Nanobody variants against a DUF1801 domain-containing protein

Target, a DUF1801 domain-containing protein from Bacillota (possibly one domain of it): MKKNEQNVHTYIQSFPAHVQVKLQKLREIIKQCDPDVEEKIAWGVPTFYDHGYLLQIAAYQTYIGFYTNPEALQHFEKRLAPYKTNHKNTTHLPLDVDIDETLIKDMVTYCVQMNRKKSK

Starting nanobody: QLQLVESGGGLVQAGGSMRLSCAASRNIDIPVVGWHRQAPGKQRELVAKIIGDILDYADSVKGRFTISRDNTKNTVYLQMNSLKVEDTAVYYCAAMAAGSYYDYWGQGTQVTVSS

Backbone model:
């Protein structure tokens, strides 16, 4: 685990440039889908909140872990078929594949809607 | 509400081993669970976590500590080997809270490593 990463910007800056580009793209998509989102480092990784936990992202050697609640992963099961998942809360976004921006936008939007419904 | 209860702490000689257990009151479907510790006069620090399918450790414990889970028992373990006096701390089990801005925490268990 990396120490002294105090915010999402410094987390991203700790990686090679090609990883930074993908992390920053995901961060931008999340903020576009949810302008009210709060971002911070929790458990050593970028974590996003809107009416509670929304999702996390984390970079590894060959992929970015995209961590959501199980309902989102189940809802998007067919569209996630090209990706490795743990069928629960984790989708692997390979570093050598371009981000499917439409899929990510749809997943983030779904998570935001679910969180906001639960808070009513 | 999720409740987390730690057990297995106590006194151990340097070089020894100890296993901590964290019993959860229900199934943990959240992506992150793990162990933190707080030594006297220091800030609480993350020691080990399970995030999705990844096990990750603080550099100070890497190679000596192993985190694991038994989903049939809703229990998370921390196996601590080659213990050092510097490992003396209160150890807390914690997990992320779905739908909340804060984590669930156990009450802590004391680990004391004597020289």

The site spans target strands carrying Val45, Tyr49, Tyr67 and His92, and loops carrying Met1, Trp43, Tyr53 and Asn89. All three nanobody CDRs and some framework residues meet it. Numbering is sequential along each chain, with no antibody scheme. Every structure and outcome here comes from computation rather than experiment. Each variant is made from the working design, the best so far, and compared with it.

Valine in place of Asp29, methionine in place of Val32 and leucine in place of Lys49 are together predicted to be very unfavorable for binding. No reliable pose emerges. The mutations remove a salt bridge to target Lys88 and a hydrogen bond to the backbone of target Trp43, and enlarge a residue beside that tryptophan; their effects cannot be separated.

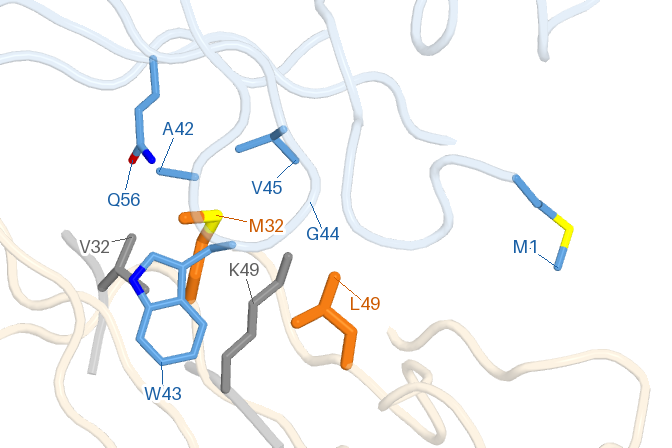
Met32 and Leu49 near target Trp43, with old side chains gray, new ones orange and target residues blue. In every panel, a dashed line is a polar contact in that particular model; the description keeps to bonds found in a majority of the models.

Per the model, asparagine in place of Asp53 with valine in place of Asp56 probably impairs recognition severely. These CDR2 aspartates hydrogen-bond to the target's His92 and Met1 backbone, respectively. Either bond may matter, but the variant's placement is uncertain.

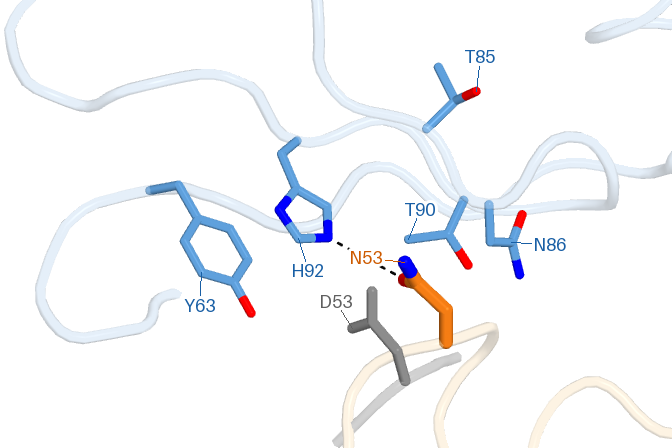
Asparagine in place of Asp53, near target Tyr63 and His92.

Computationally, the binder carrying leucine in place of Asp103 binds far less favorably than the working design, with no dependable pose. This CDR3 aspartate lies against target Trp43 and hydrogen-bonds to it. Leucine cannot accept a bond from the indole NH, a likely reason.

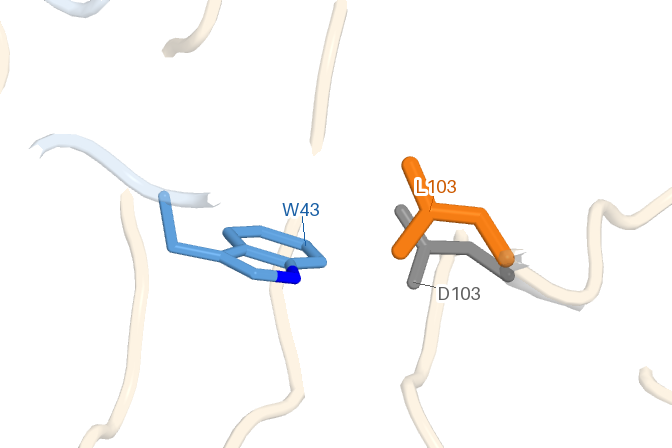
Leucine in place of Asp103, beside target Trp43.

The variant with tyrosine in place of Ile51 is one to drop, with much weaker predicted binding. In CDR2, isoleucine rests on target Val45 and Tyr67. A phenol ring may be too bulky there, though the modelled complex is too uncertain to tell.

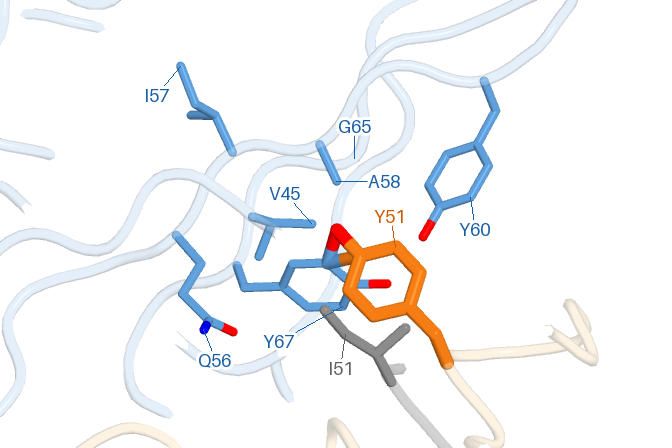
Tyrosine in place of Ile51, near target Val45 and Tyr67.

The variant with asparagine in place of Gly34, serine in place of Gly52 and methionine in place of Tyr57 looks like a far worse binder in the model, with no settled orientation. Gly34 grazes target Trp43 and Gly52 grazes target Tyr67 and Asn89, so added side chains may crowd them. Tyr57 bonds to target Met1 through its backbone, as methionine could in principle.

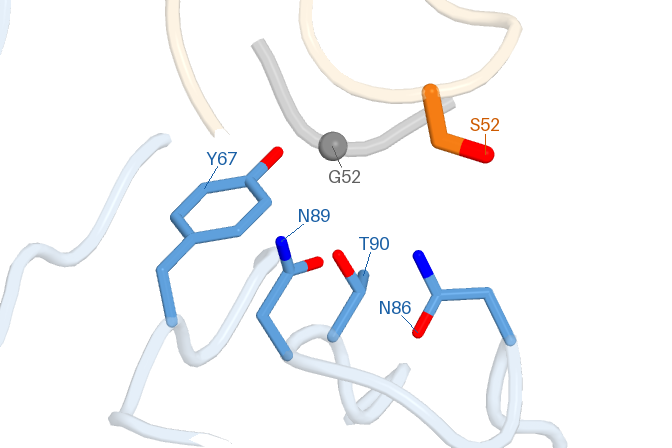
Serine in place of Gly52, overlaid on the earlier pose near target Tyr67 and Asn89.

With glutamate in place of Gly52 and phenylalanine in place of Tyr101, the prediction is this: much weaker binding, and no trustworthy pose. Glutamate adds bulk and charge near target Tyr67. Phenylalanine lacks the hydroxyl that presumably bonds Tyr101 to the backbone of target His51.

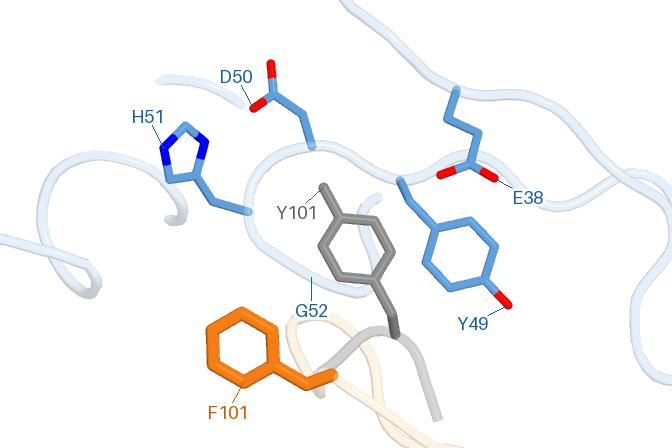
Phenylalanine in place of Tyr101, overlaid on the earlier pose near target Tyr49 and His51.

Leucine in place of both Gly52 and Asp53 is computed to be very unfavorable for binding, leaving the pose unresolved. The side chain that bonds to target His92 is gone, and the neighboring glycine's small size and flexibility may also be missed.

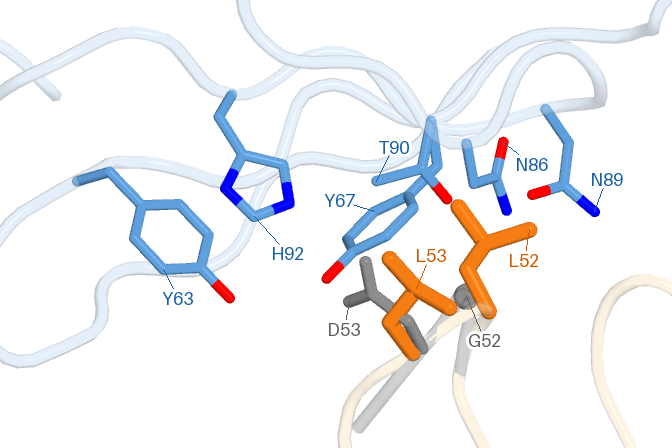
Leucines in place of Gly52 and Asp53, overlaid on the earlier pose near target Tyr67 and His92.

Per the model, combining leucine in place of Ile51, leucine in place of Met96 and serine in place of Tyr102 probably enhances recognition. This becomes the working design. Leu51 still meets target Val45 and Tyr67, Leu96 keeps target Trp43 and Tyr53 but leaves Gln56, and position 102 has no lasting contact either way. Binder Gly99 gains a backbone bond to target Tyr53, while Tyr101 slips off target Tyr49. This variant alone cannot assign credit.

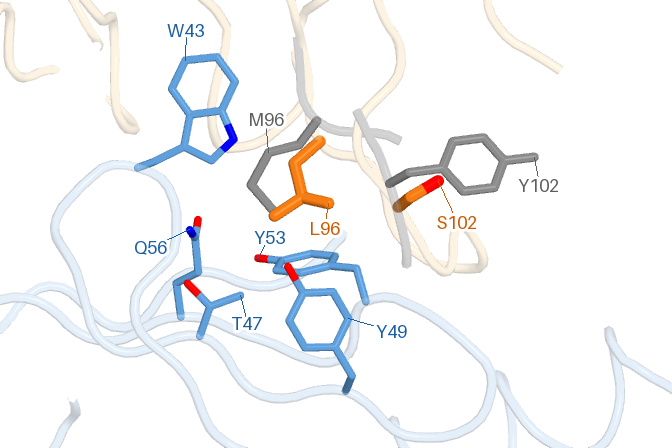
Leu96 and Ser102 replacing methionine and tyrosine, with target Trp43, Tyr53 and Gln56.

Computationally, the binder carrying isoleucine in place of Val33 binds more favorably, and the mutation is carried forward. Both residues only brush target Trp43. Tyr101 regains target Tyr49, but Ile30 and Pro31 lose target Asn89, and the Gly99 bond goes. These contacts do not explain the gain.

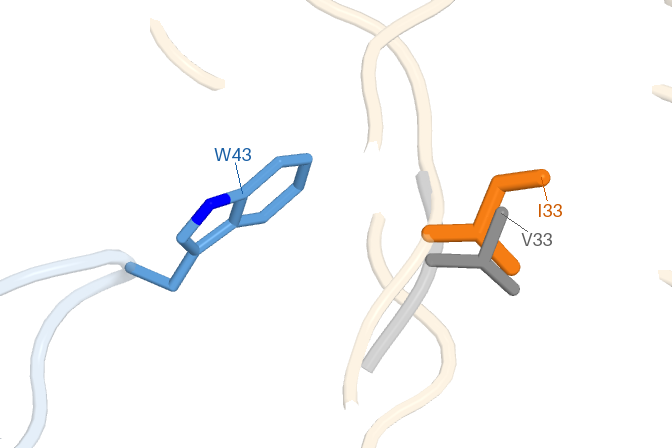
Isoleucine in place of Val33, near target Trp43.

The variant with phenylalanine in place of Gly34 is dropped: it is expected to bind far worse and cannot be placed reliably. Glycine just skirts target Trp43, so a large ring probably takes space that the tryptophan needs.

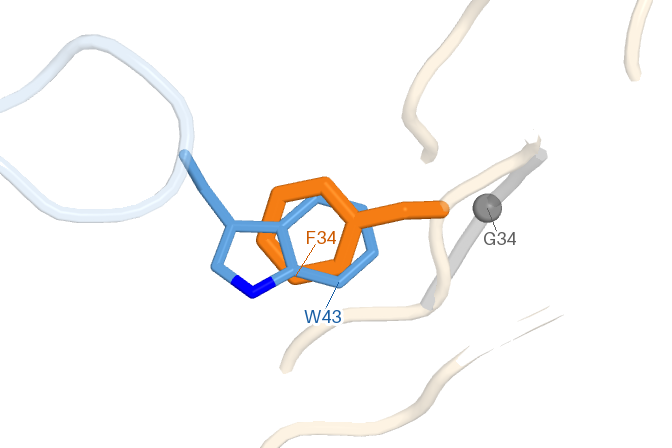
Phenylalanine in place of Gly34, overlaid on the earlier pose beside target Trp43.

The variant with methionine in place of Asp103 looks like a far worse binder in the prediction. Methionine still lies against target Trp43 but makes no hydrogen bond. Together with the leucine result, this suggests that nonpolar contact cannot replace that bond.

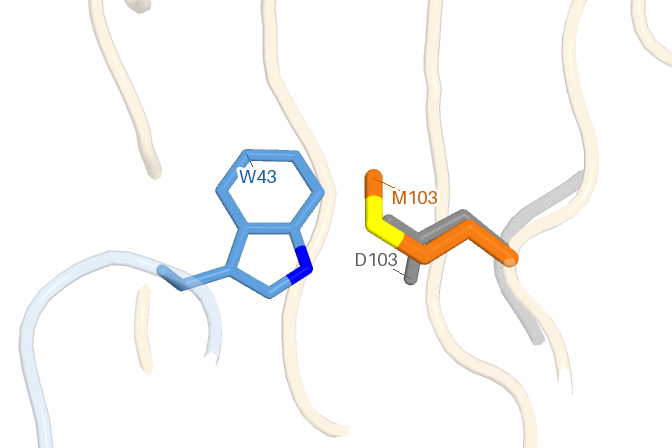
Methionine in place of Asp103, beside target Trp43.

With aspartate in place of Asn27 and isoleucine back in place of Leu51, the upshot is weaker predicted binding. Position 27 goes from no stable contact to a glancing one with target Lys88, and isoleucine keeps target Val45 and Tyr67. Leucine may fit better, but the contacts show no clear cause and Asp27 could contribute.

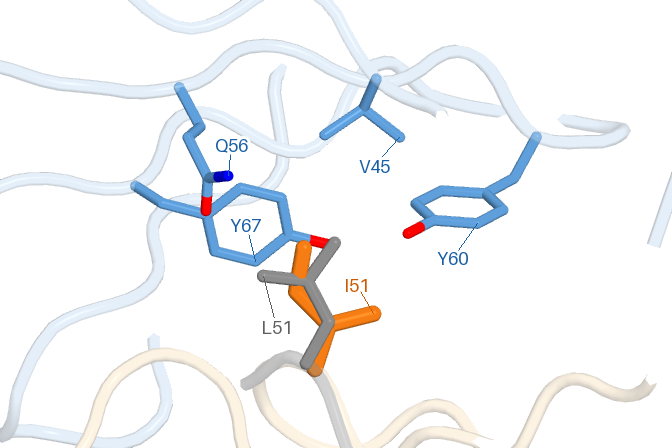
Isoleucine in place of Leu51, near target Val45 and Tyr67.

Tyrosine in place of Leu51 is predicted to be very unfavorable for binding. The ring keeps target Val45 and Tyr67 and also reaches target Gln56, Ala58 and Tyr60. Touching more residues need not mean fitting better: both tyrosine trials suggest that this patch prefers a smaller, aliphatic side chain.

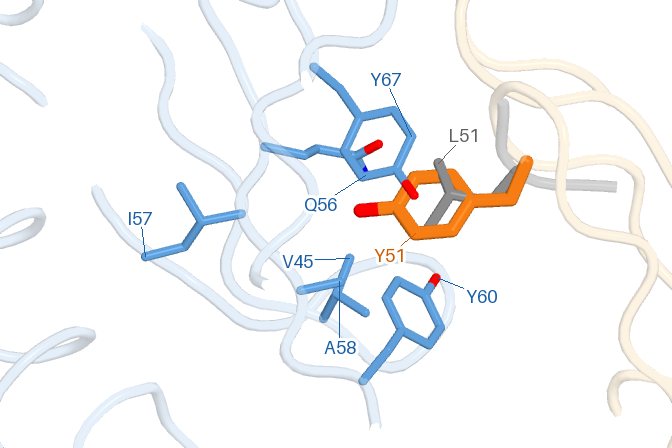
Tyrosine in place of Leu51, among target Val45, Gln56, Ala58, Tyr60 and Tyr67.

Per the model, proline in place of Tyr101 probably impairs recognition. Tyrosine covers target Tyr49, His51 and Gly52 and bonds to the backbone of the latter two, whereas proline scarcely reaches that glycine. Binder Asp53 also loses its bond to target His92. A renewed salt bridge from Asp29 to target Lys88 apparently does not compensate.

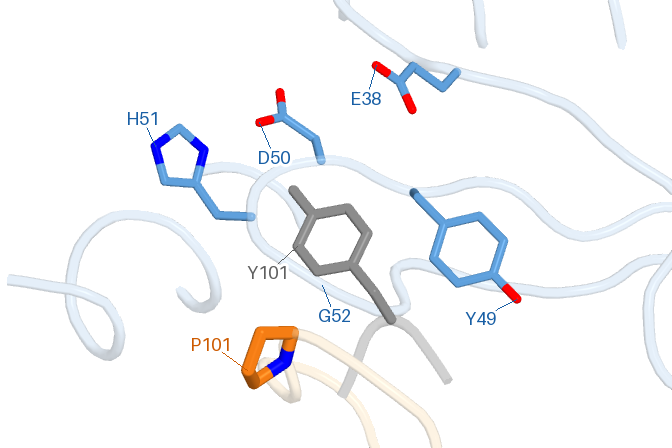
Proline in place of Tyr101, near target Tyr49, His51 and Gly52.

Computationally, the binder carrying arginine in place of Leu51 and asparagine in place of Asp103 binds far less favorably, and its position on the target is unclear. Arginine brings a long, charged side chain to the nonpolar patch at target Val45 and Tyr67, while asparagine offers target Trp43 a weaker, uncharged acceptor. Either could be responsible.

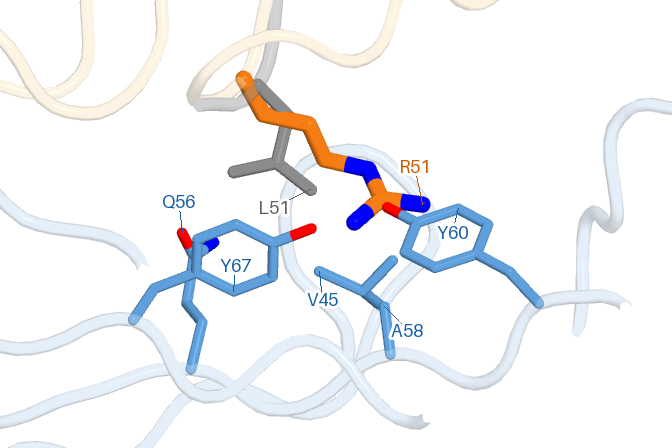
Arginine in place of Leu51, overlaid on the earlier pose near target Val45 and Tyr67.

The variant with leucine in place of Tyr101 is set aside, with weaker predicted binding. Leucine only skims target His51 and Gly52, without tyrosine's hydrogen bonds. Binder Asp103 also loses its packing against target Trp43, although backbone bonds to target Asn89 and Tyr53 return. As with proline, the missing ring and hydroxyl are the likely cost.

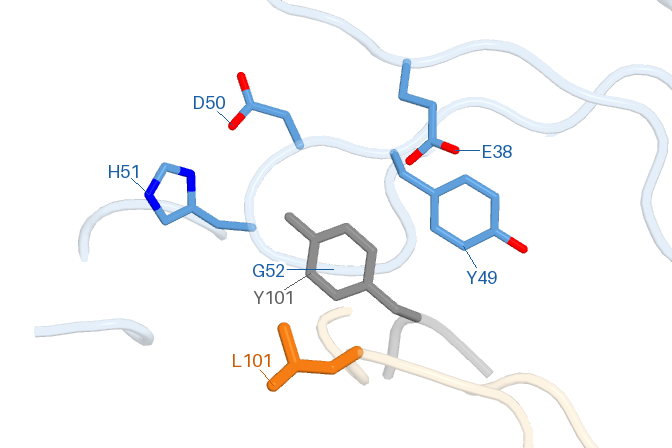
Leucine in place of Tyr101, near target Tyr49, His51 and Gly52.

The variant with leucine in place of Asp53, phenylalanine in place of Leu96 and isoleucine in place of Tyr101 looks like a far worse binder in the model, which finds no convincing pose. It removes the side chains that bond to target His92, His51 and Gly52, and adds bulk beside target Tyr53. Any of these changes may contribute.

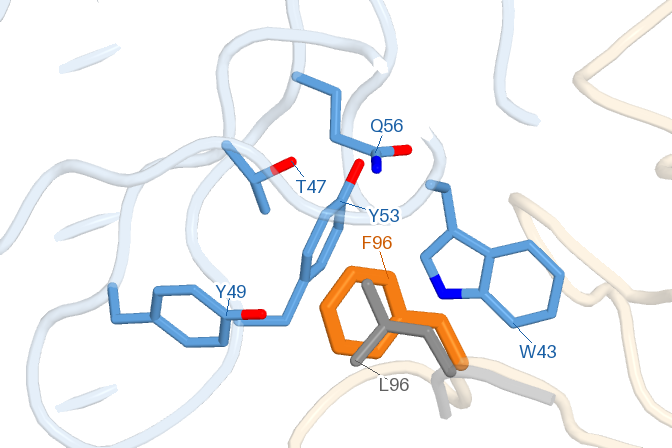
Phenylalanine in place of Leu96, near target Trp43, Tyr53 and Gln56.

With phenylalanine in place of Asp29 and valine in place of Ile54, the upshot is stronger predicted binding, and both mutations enter the working design. In CDR1, Asp29 by now rests only on target Pro70, without its salt bridge; phenylalanine keeps that contact and adds target Tyr53, Asn69 and Asn89. Valine meets target Tyr60 as isoleucine does. Binder Asp59 gains a bond to the backbone of target Met1, and the Tyr101 backbone gains one to target Lys40. The ring's broader packing is a plausible cause, but neither mutation is tested alone.

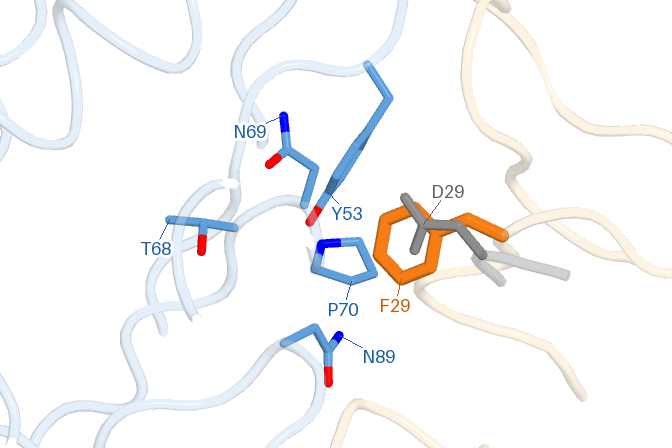
Phenylalanine in place of Asp29, among target Tyr53, Asn69, Pro70 and Asn89.

Glutamine in place of Ala95 and lysine in place of Ser100 are together computed to be very unfavorable for binding. Position 95 only grazes target Trp43 with either residue. Serine's backbone bond to target Tyr53 is lost, and lysine finds no lasting partner. Binder Phe29 also comes away from target Tyr53, Asn69 and Asn89, which suggests that a disturbance in CDR3 spreads to CDR1.

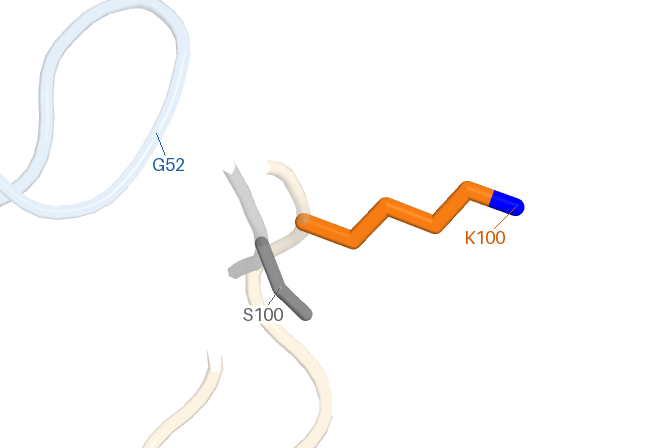
Lysine in place of Ser100, near target Gly52.

The best design overall carries Phe29, Ile33, Leu51, Val54, Leu96 and Ser102. It is predicted to bind far better than the starting nanobody, and its interface is modelled with confidence.

Final nanobody: QLQLVESGGGLVQAGGSMRLSCAASRNIFIPVIGWHRQAPGKQRELVAKILGDVLDYADSVKGRFTISRDNTKNTVYLQMNSLKVEDTAVYYCAALAAGSYSDYWGQGTQVTVSS

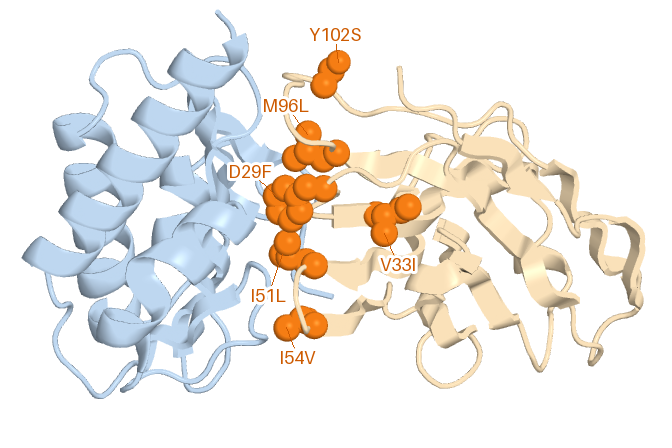
The whole final complex, with the target pale blue, the binder pale orange and the side chains that differ from the start as orange spheres.

The predictions favor a binder that surrounds target Trp43 with Val32, His36, Leu46 and Ala94, and hydrogen-bonds to it through Lys49 and Asp103. They favor an aliphatic residue at binder position 51 against target Val45 and Tyr67, and tyrosine at 101, able both to pack and to hydrogen-bond around target His51. The best design also sets nonpolar Phe29, Pro31 and Leu96 against target Tyr53, and keeps the bonds from Asp53 to target His92, from the Tyr57 backbone to target Met1 and from the Ser100 backbone to target Tyr53, though no variant isolates any of these.

The clearest things to avoid in the binder, by these predictions, are a nonpolar residue at 103, a bulky ring at 34 or 51, and the loss of tyrosine at 101. Every variant that replaces binder Gly52 or Asp53 is also predicted to bind far worse, always alongside other mutations, so keeping both is the cautious choice.